# A helical minibinder against Vibrio NR(II)

## The starting design

The starting design was a 90-residue minibinder with two helices and an arginine-rich tail, modelled against nitrogen regulation protein NR(II) from Vibrio. All structures and binding effects described here were computed, not measured.

Target sequence: AILNNMVTATLILDDGLAIRYANPAAELLFSQSAKRIVEQSLSQLIQHASFDLALLTQPLQSGQSITDSDVTFVVDGRPLMLEVTVSPITWQRQLMLLVEMRKIDQQRRLTQELNQHAQQQAAKLLVRGLAHEIKNPLGGLRGAAQLLEKMLPDPSLTEYTHIIIEQADRLRALVDRLLGPQKPGKKTQ

Starting binder: DERERRRIEERAEEDEEEVEEIKRVVKKGERRIDERLGSGKDGGEEIARVMRIILRLLNRLIRLVEEFLEIVKRKDRRRRRRRFRRRRRQ

Structure prediction before any mutation:
């Protein structure tokens, strides 16, 4: 009952990807009656997809939904640009797949891609800035410990300055590893 | 890919373990410095003071690294949203 009132085009597939139900929004999306849709195999209905349609079965094993907002299906020679969500459901006492599809326009897709790219660039700059804020005082601390080591009246006290220097070097190495390889050539501590 | 995900998770665990080991070594060093220089006969008071200042700064930096690790872990979770693997583009 709820499926018939949804704006989102919906199919129900069994574990072999046979189409068992199509709602009215799916009839509009595919420009075919629900009767015709359920009589076809998935590969007959969708002549080409931007991913292997066998991957639709992944939620049957994981128990988790998958959403992809960058999907293309070719239906009757027409490309459809879609957001697709696949969820596991129980239908007639059988584990099945609920496939929800929503048209997206090209302008909204480009805006989402630009926003994601901008967020990734900002995150990279933040991580690098934080790393430098940590490494700069580590260098100063290491230098202070080295200077102290030269001034120690008892050589056995170098054990303690060595601990400080060694742990500072380990922290610096850890921070460098968190940045990952970004430039050609490797950096050493 | 499951293999790549395991490698990322293993690296994160290794980084957390490294920080915890660093904390243990520093704390142990702090106790040994206090024992050695707190009972020292001569000249140790100024050295102990300078060492304590350096160790306080190191402990602050360790805490900042812990927060840095948490930021990186949150980004890794957001990047791991499930998607269908695309066919190769031509």
């Amino acid at each position: 009952a709820i499926l018939n009132n949804m704006v989102t085009a919906t199919l129900i597939l069994d574990d072999g990807l046979a189409i068992r139900y199509a709602n009215p929004a799916a009839e509009l999306l595919f420009s075919q009656s629900a009767k015709r849709i359920v009589e076809q195999s998935l590969s007959q209905l969708i002549q080409h997809a931007s991913f292997d349609l066998a991957l639709l079965t992944q939620p049957l094993q994981s128990g988790q939904s998958i959403t992809d907002s960058d999907v293309t299906f070719v239906v009757d020679g027409r490309p459809l640009m879609l957001e697709v969500t696949v969820s596991p459901i129980t239908w007639q006492r059988q584990l099945m797949l609920l496939v929800e599809m929503r048209k997206i326009d090209q302008q909204r897709r480009l805006t989402q891609e630009l926003n994601q790219h901008a967020q990734q660039q900002a995150a990279k700059l933040l991580v690098r800035g934080l790393a430098h804020e940590i490494k700069n005082p580590l260098g100063g601390l290491r230098g202070a410990a080295q200077l102290l080591e030269k001034m120690l009246p008892d050589p056995s006290l170098t054990e303690y300055t060595h601990i400080i220097i060694e742990q500072a070097d380990r922290l610096r190495a850890l921070v460098d590893r968190l940045l990952g390889p970004q430039k050609p050539g490797k950096k050493t501590q | 890919d499951e293999r790549e995900r395991r490698r990322i998770e293993e690296r994160a665990e290794e980084d957390e373990e490294e920080v915890e080991e660093i904390k243990r070594v520093v704390k142990k060093g702090e106790r040994r410095i206090d024992e050695r220089l707190g009972s020292g006969k001569d000249g140790g008071e100024e050295i102990a003071r300078v060492m304590r200042i350096i160790l306080r700064l190191l402990n602050r930096l360790i805490r900042l690294v812990e927060e840095f690790l948490e930021i990186v872990k949150r980004k890794d979770r957001r990047r791991r949203r499930r998607r269908f693997r695309r066919r190769r583009r031509q």

The binder's second helix laid hydrophobic side chains along a helical stretch of the target, running roughly from Val127 to Leu178. Its first helix lay alongside, forming salt bridges with target Asp154, Glu159, Arg170 and Arg177. The tail reached a separate patch around target Phe51, Ile66 and Asp68. Each variant was compared with the parent sequence, meaning the best design up to that point.

## The two helices

The first substitution, Val25Ile, enlarged a valine on the binder's first helix that rested against target Gln167. All told, the variant was predicted to bind about as well as the parent sequence. The isoleucine also reached target Ile163, but that extra contact apparently counted for little.

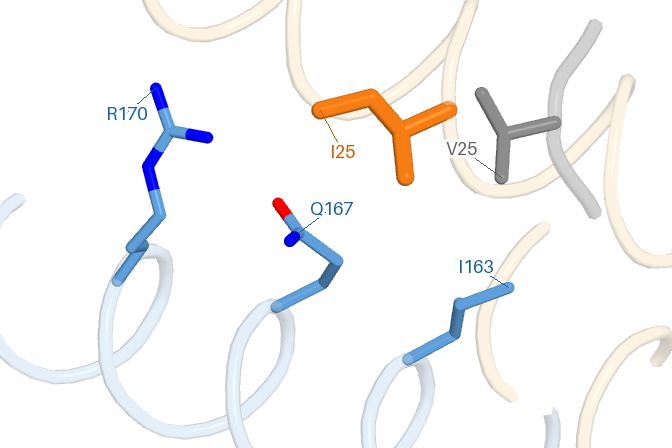
Val25Ile beside target Ile163, Gln167 and Arg170, with the old side chain gray, the new one orange and target residues blue. Each close-up shows one of several predicted models, with close polar atoms joined by dashes; the text counts only contacts that most of the models share.

Leu58Lys and Leu61Arg came together on the second helix, where Leu58 had touched target Leu141, and Leu61 had touched target Pro137 and Leu138. Predicted engagement fell far below that of the parent sequence, and no reliable pose emerged. Burying charges against this hydrophobic surface was probably costly, though neither substitution could be blamed individually.

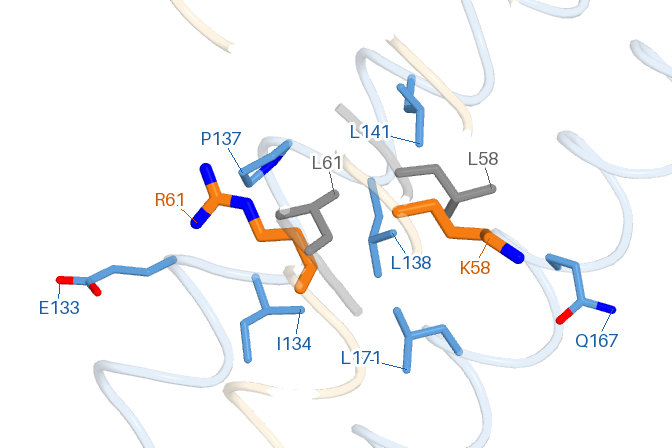
Leu58Lys and Leu61Arg near target Pro137, Leu138 and Leu141.

Asp15His replaced a first-helix aspartate that formed a salt bridge with target Arg177. Modelled binding moved sharply downward. Histidine lacks the negative charge for that pairing, but without a trustworthy pose, the cause remained uncertain.

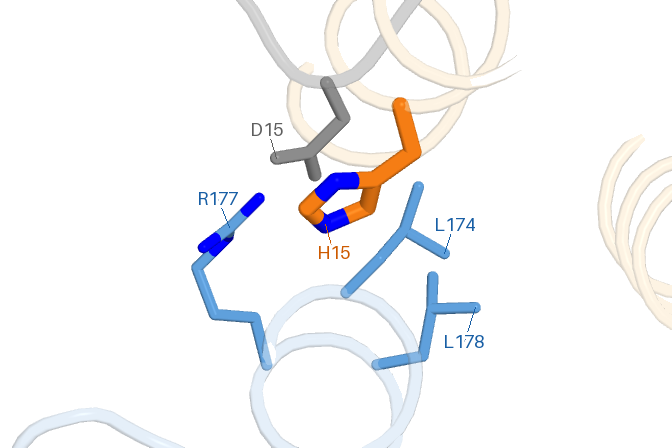
Asp15His near target Leu174, Arg177 and Leu178.

## The tail and the middle of the second helix

Arg87Ala shortened a tail residue that lay along target Ser50, Phe51 and Asp52 and hydrogen-bonded to the backbone there. Overall, the variant was expected to bind no differently from the parent sequence. Alanine kept only the Phe51 contact, suggesting that the arginine's other interactions were dispensable.

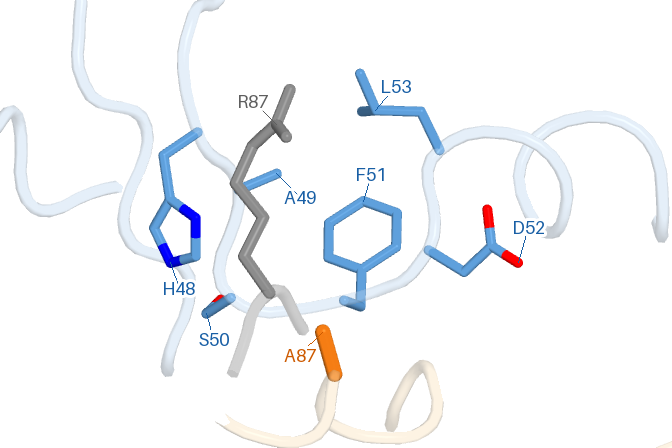
Arg87Ala beside target Ser50, Phe51 and Asp52.

Ile62Tyr put an aromatic ring on the second helix, where isoleucine had met target Leu171. Computed engagement was greatly reduced, and the binder could not be placed with confidence. Tyrosine may have been too bulky, or its hydroxyl too polar, for this position.

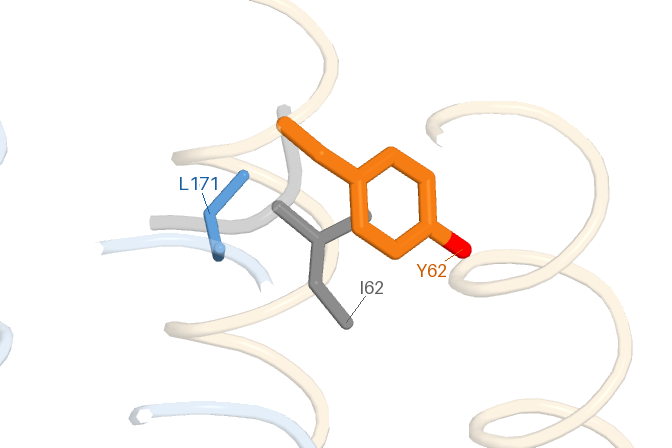
Ile62Tyr next to target Leu171.

Leu58Phe enlarged the binder leucine that leaned on target Leu141. The direction of predicted binding was downward. The ring kept Leu141 and reached target Leu138, Gln167, Ala168 and Leu171, while binder Ile62 lost its contact with Leu171. The ring plausibly crowded its neighbour, a reminder that touching more residues need not mean fitting better.

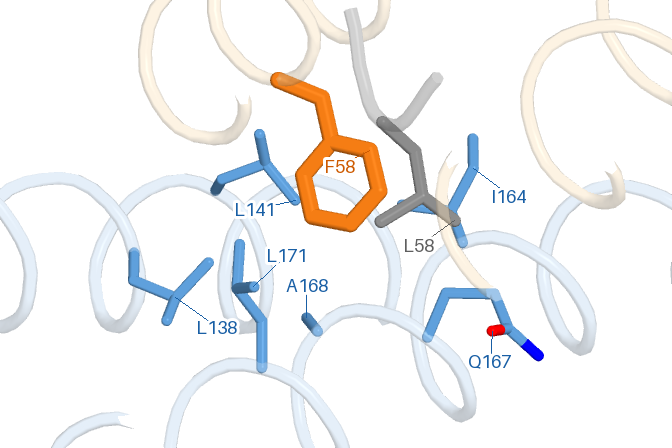
Leu58Phe among target Leu138, Leu141, Gln167, Ala168 and Leu171.

The next variant combined Val25Ile, at the contact with target Gln167, and Arg83Ala, at a tail salt bridge with target Asp68. On balance, it was predicted to bind much like the parent sequence. Ile25 stayed on Gln167, and Ala83 touched target Ile66. Since Val25Ile alone had made little difference, the lost salt bridge probably mattered little too.

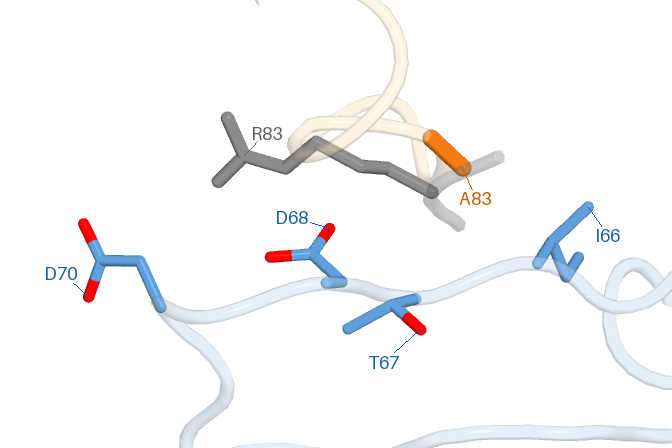
Arg83Ala near target Ile66, Thr67, Asp68 and Asp70.

## Along the second helix

Ile47Tyr was paired with Arg78Ala. Ile47, at the start of the second helix, had touched target Leu152 and Pro153, while Arg78 in the tail only grazed target Gln119. Predicted engagement improved, and this variant became the parent sequence.

Tyr47 kept both contacts and added target Leu148 and Met151, whereas Ala78 made no lasting contact. Nearby, binder Met51 shifted from target Leu148 toward Leu157 and Ile164. A broad ring covering this hydrophobic patch was the likelier explanation, but neither substitution was tested alone.

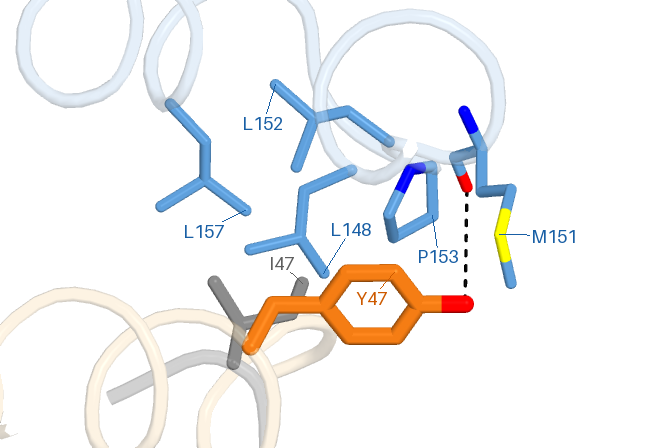
Ile47Tyr against target Leu148, Met151, Leu152 and Pro153.

Ile33Val and Leu64Ile altered binder residues that touched target Tyr160 and Ile134, respectively. Modelled binding moved neither up nor down to any real degree. Both new side chains kept those partners, so these sites seemed to tolerate modest changes in aliphatic shape.

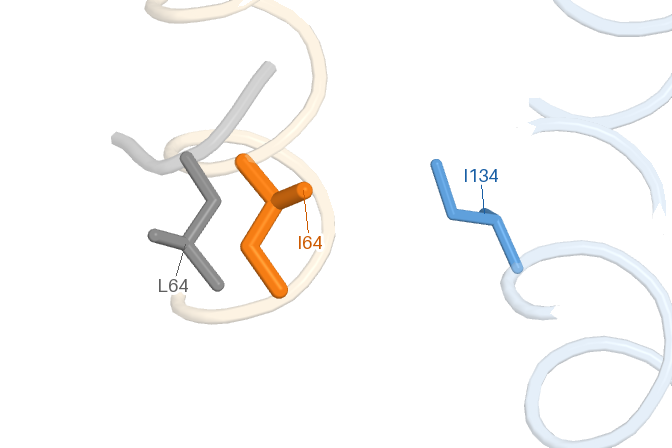
Leu64Ile beside target Ile134, with the old binder laid onto the new pose.

Phe68Met changed a residue late in the second helix, surrounded by target Val127, Leu130, Ala131, Ile134, Val175 and Leu178. All told, the variant was predicted to bind more strongly, and it became the parent sequence, with Tyr47 and Ala78 retained.

Methionine gave up target Ile134, kept the other partners and reached Leu179. Elsewhere, binder Asp15 and Val65 gained contact with target Leu174, and binder Ile71 with target Ala123. A flexible, unbranched side chain may have fitted the pocket better than a rigid ring, letting the helices settle together.

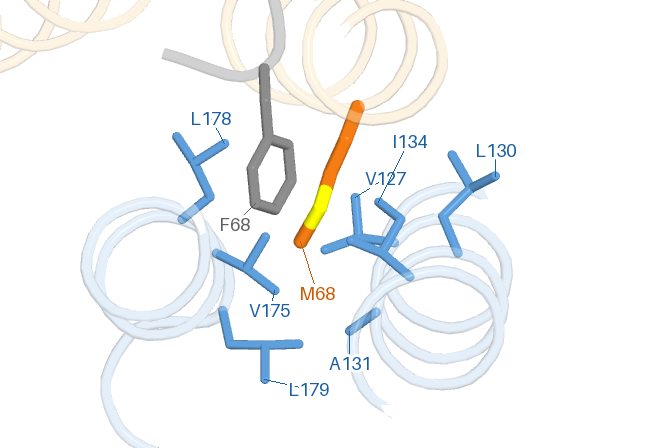
Phe68Met among target Val127, Leu130, Ala131, Ile134, Val175, Leu178 and Leu179.

## The polar edges and the hydrophobic face

Glu18Asp shortened a first-helix acid that paired with target Arg170. Computed engagement was comparable to that of the parent sequence. The aspartate paired with target Arg177 instead, so one salt bridge apparently stood in for another.

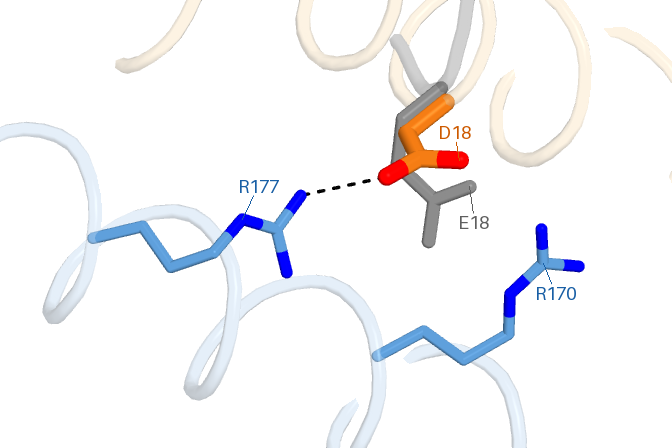
Glu18Asp near target Arg170 and Arg177, with the old binder laid onto the new pose.

Arg82Leu replaced a tail residue that touched target Ile66 and hydrogen-bonded to Gln64 and the backbone of Thr67. Predicted binding held level. Leucine retained only Ile66, again suggesting that individual polar contacts in the tail contributed little.

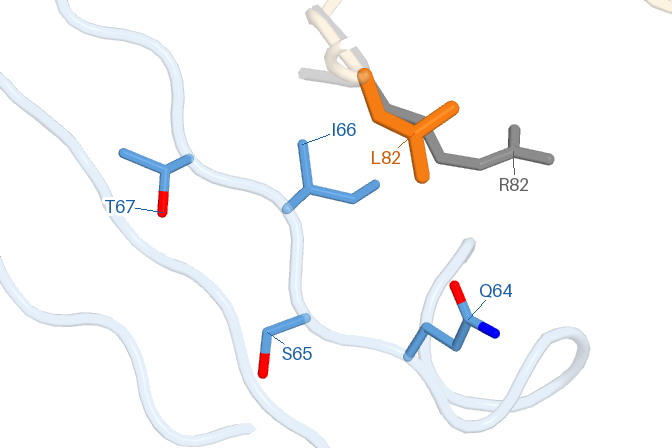
Arg82Leu beside target Gln64, Ile66 and Thr67.

Ile54Leu moved the branch point of a second-helix side chain lying against target Leu141 and Ile164. Overall, the variant was expected to bind no differently from the parent sequence. Leucine kept both partners and added target Ala144 and Ala145, so either shape seemed to serve.

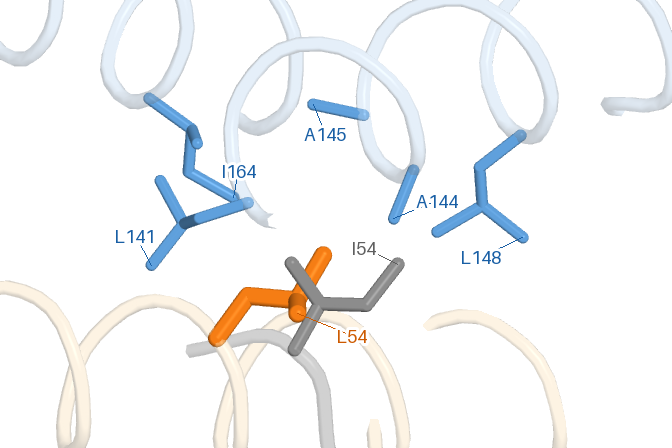
Ile54Leu among target Leu141, Ala144, Ala145 and Ile164.

Ile33Val returned alongside Val65Ala. Binder Ile33 had rested on target Tyr160, and Val65 on target Ile134, Leu171 and Leu174. Modelled engagement remained close to that of the parent sequence. Val33 kept Tyr160, while Ala65 merely brushed the target. Binder Leu61 picked up target Ile134, perhaps making up for some of the lost packing.

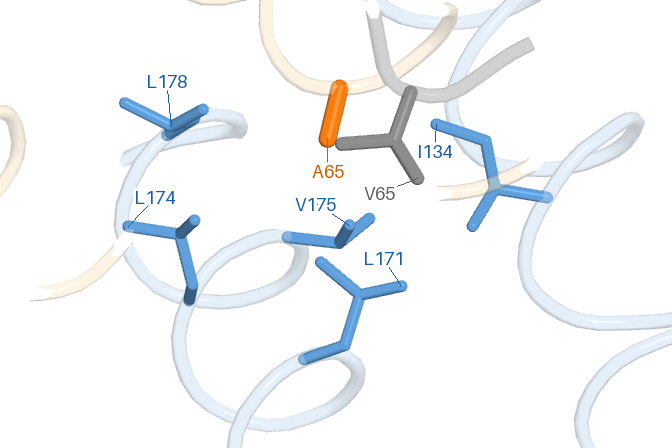
Val65Ala near target Ile134, Leu171, Leu174, Val175 and Leu178.

Asp15His was tried again, now in a parent sequence where the aspartate touched target Leu174 as well as pairing with Arg177. Predicted binding showed no clear shift. Histidine lost the salt bridge but lay against target Leu174 and Leu178. That bridge was therefore not essential in every background. The substitutions adopted since the earlier attempt may have made the interface more forgiving, although the contacts did not establish why.

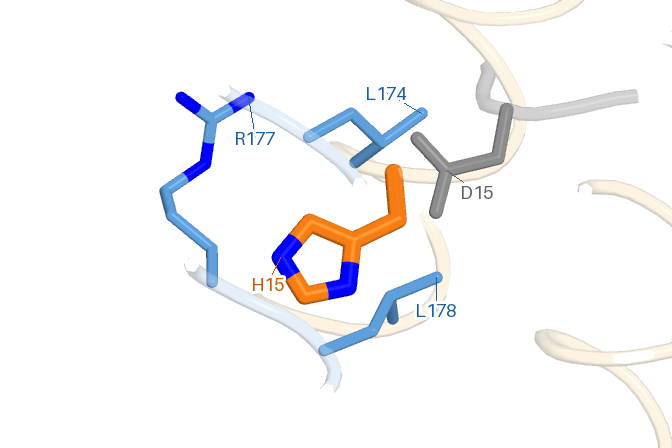
Asp15His beside target Leu174, Arg177 and Leu178.

Gly44Asn came with Leu55Phe. Gly44, in the loop between the binder's helices, scarcely met target Pro153 and Leu157, while binder Leu55 touched target Ile164. Taken together, the substitutions were predicted to leave binding about the same.

Asn44 hydrogen-bonded to target Asp154 and touched Leu157, and Phe55 spread across target Tyr160, Ile163 and Ile164. Binder Met51 and Leu57 lost contact with target Ile164 and Leu141, respectively, so gains and losses may have cancelled.

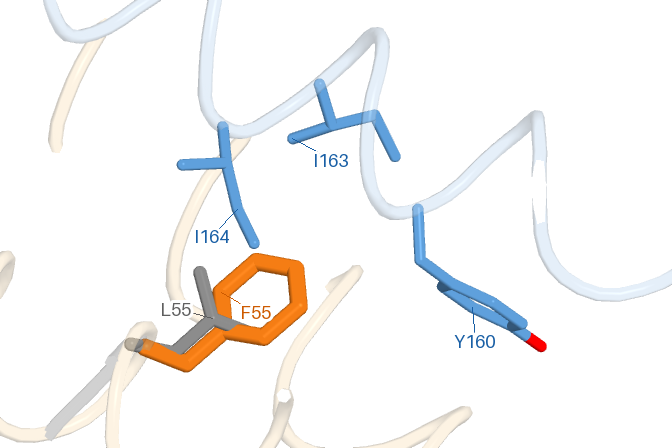
Leu55Phe near target Tyr160, Ile163 and Ile164, with the old binder laid onto the new pose.

Leu69Ile changed a second-helix residue resting on target Leu178. Computed engagement was similar to that of the parent sequence. Isoleucine kept the same partner, suggesting that either branched hydrophobic side chain sufficed.

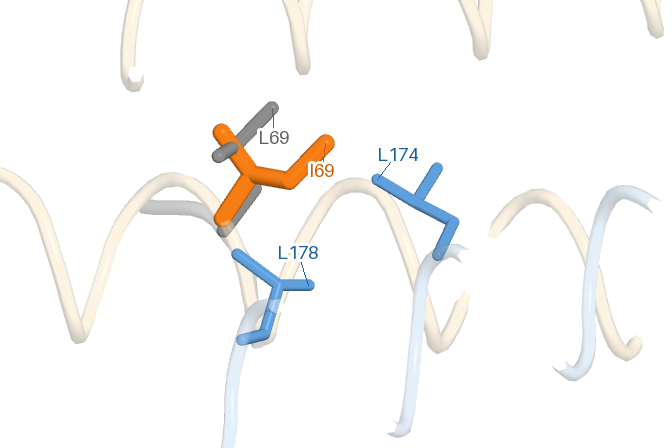
Leu69Ile near target Leu174 and Leu178, with the old binder laid onto the new pose.

## The whole interface

The best design overall carried Ile47Tyr, Arg78Ala and Phe68Met. It was predicted to bind far better than the starting design, and its interface was modelled with confidence.

Final binder: DERERRRIEERAEEDEEEVEEIKRVVKKGERRIDERLGSGKDGGEEYARVMRIILRLLNRLIRLVEEMLEIVKRKDRARRRRRFRRRRRQ

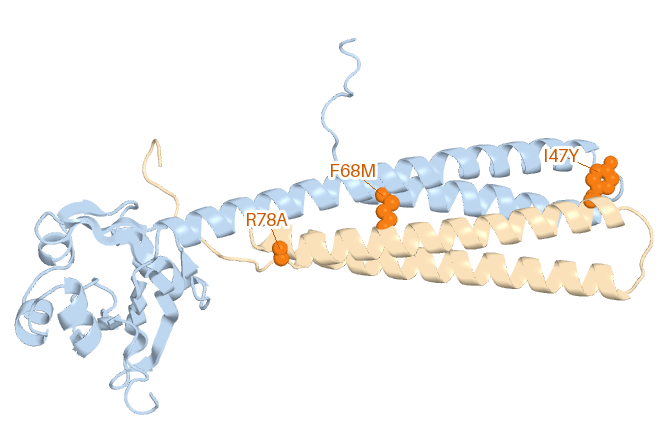
The whole final complex, with the target pale blue, the binder pale orange and side chains that differ from the start as orange spheres.

The predictions favored a continuous hydrophobic face on the binder's second helix. At one end, they favored flexible methionine over phenylalanine at position 68, in the pocket lined by target Val127, Leu130, Val175 and Leu179. At the other, tyrosine at 47 covered target Leu148, Met151, Leu152 and Pro153, though its apparent benefit was seen only together with Ala78.

Between those ends, the predictions favored medium-sized aliphatic residues at binder positions 58, 61 and 62, facing target Pro137, Leu138, Leu141 and Leu171. The changes to avoid were phenylalanine at 58, tyrosine at 62 and positive charges at 58 and 61 together. Binder positions 25, 33, 54, 55, 64, 65 and 69 tolerated the other nonpolar side chains tried.

At the edges, acids at binder positions 15 and 18 complemented target Arg177 and Arg170, and Asp15 was the safer choice because histidine's effect depended on the background. Tail arginines 82, 83 and 87 could each be replaced with little predicted cost, while binder Phe84, nestled against target Phe51, Leu55 and Leu56, went untested. Above all, the predictions favored hydrophobic side chains shaped to fit the target's helices without crowding one another.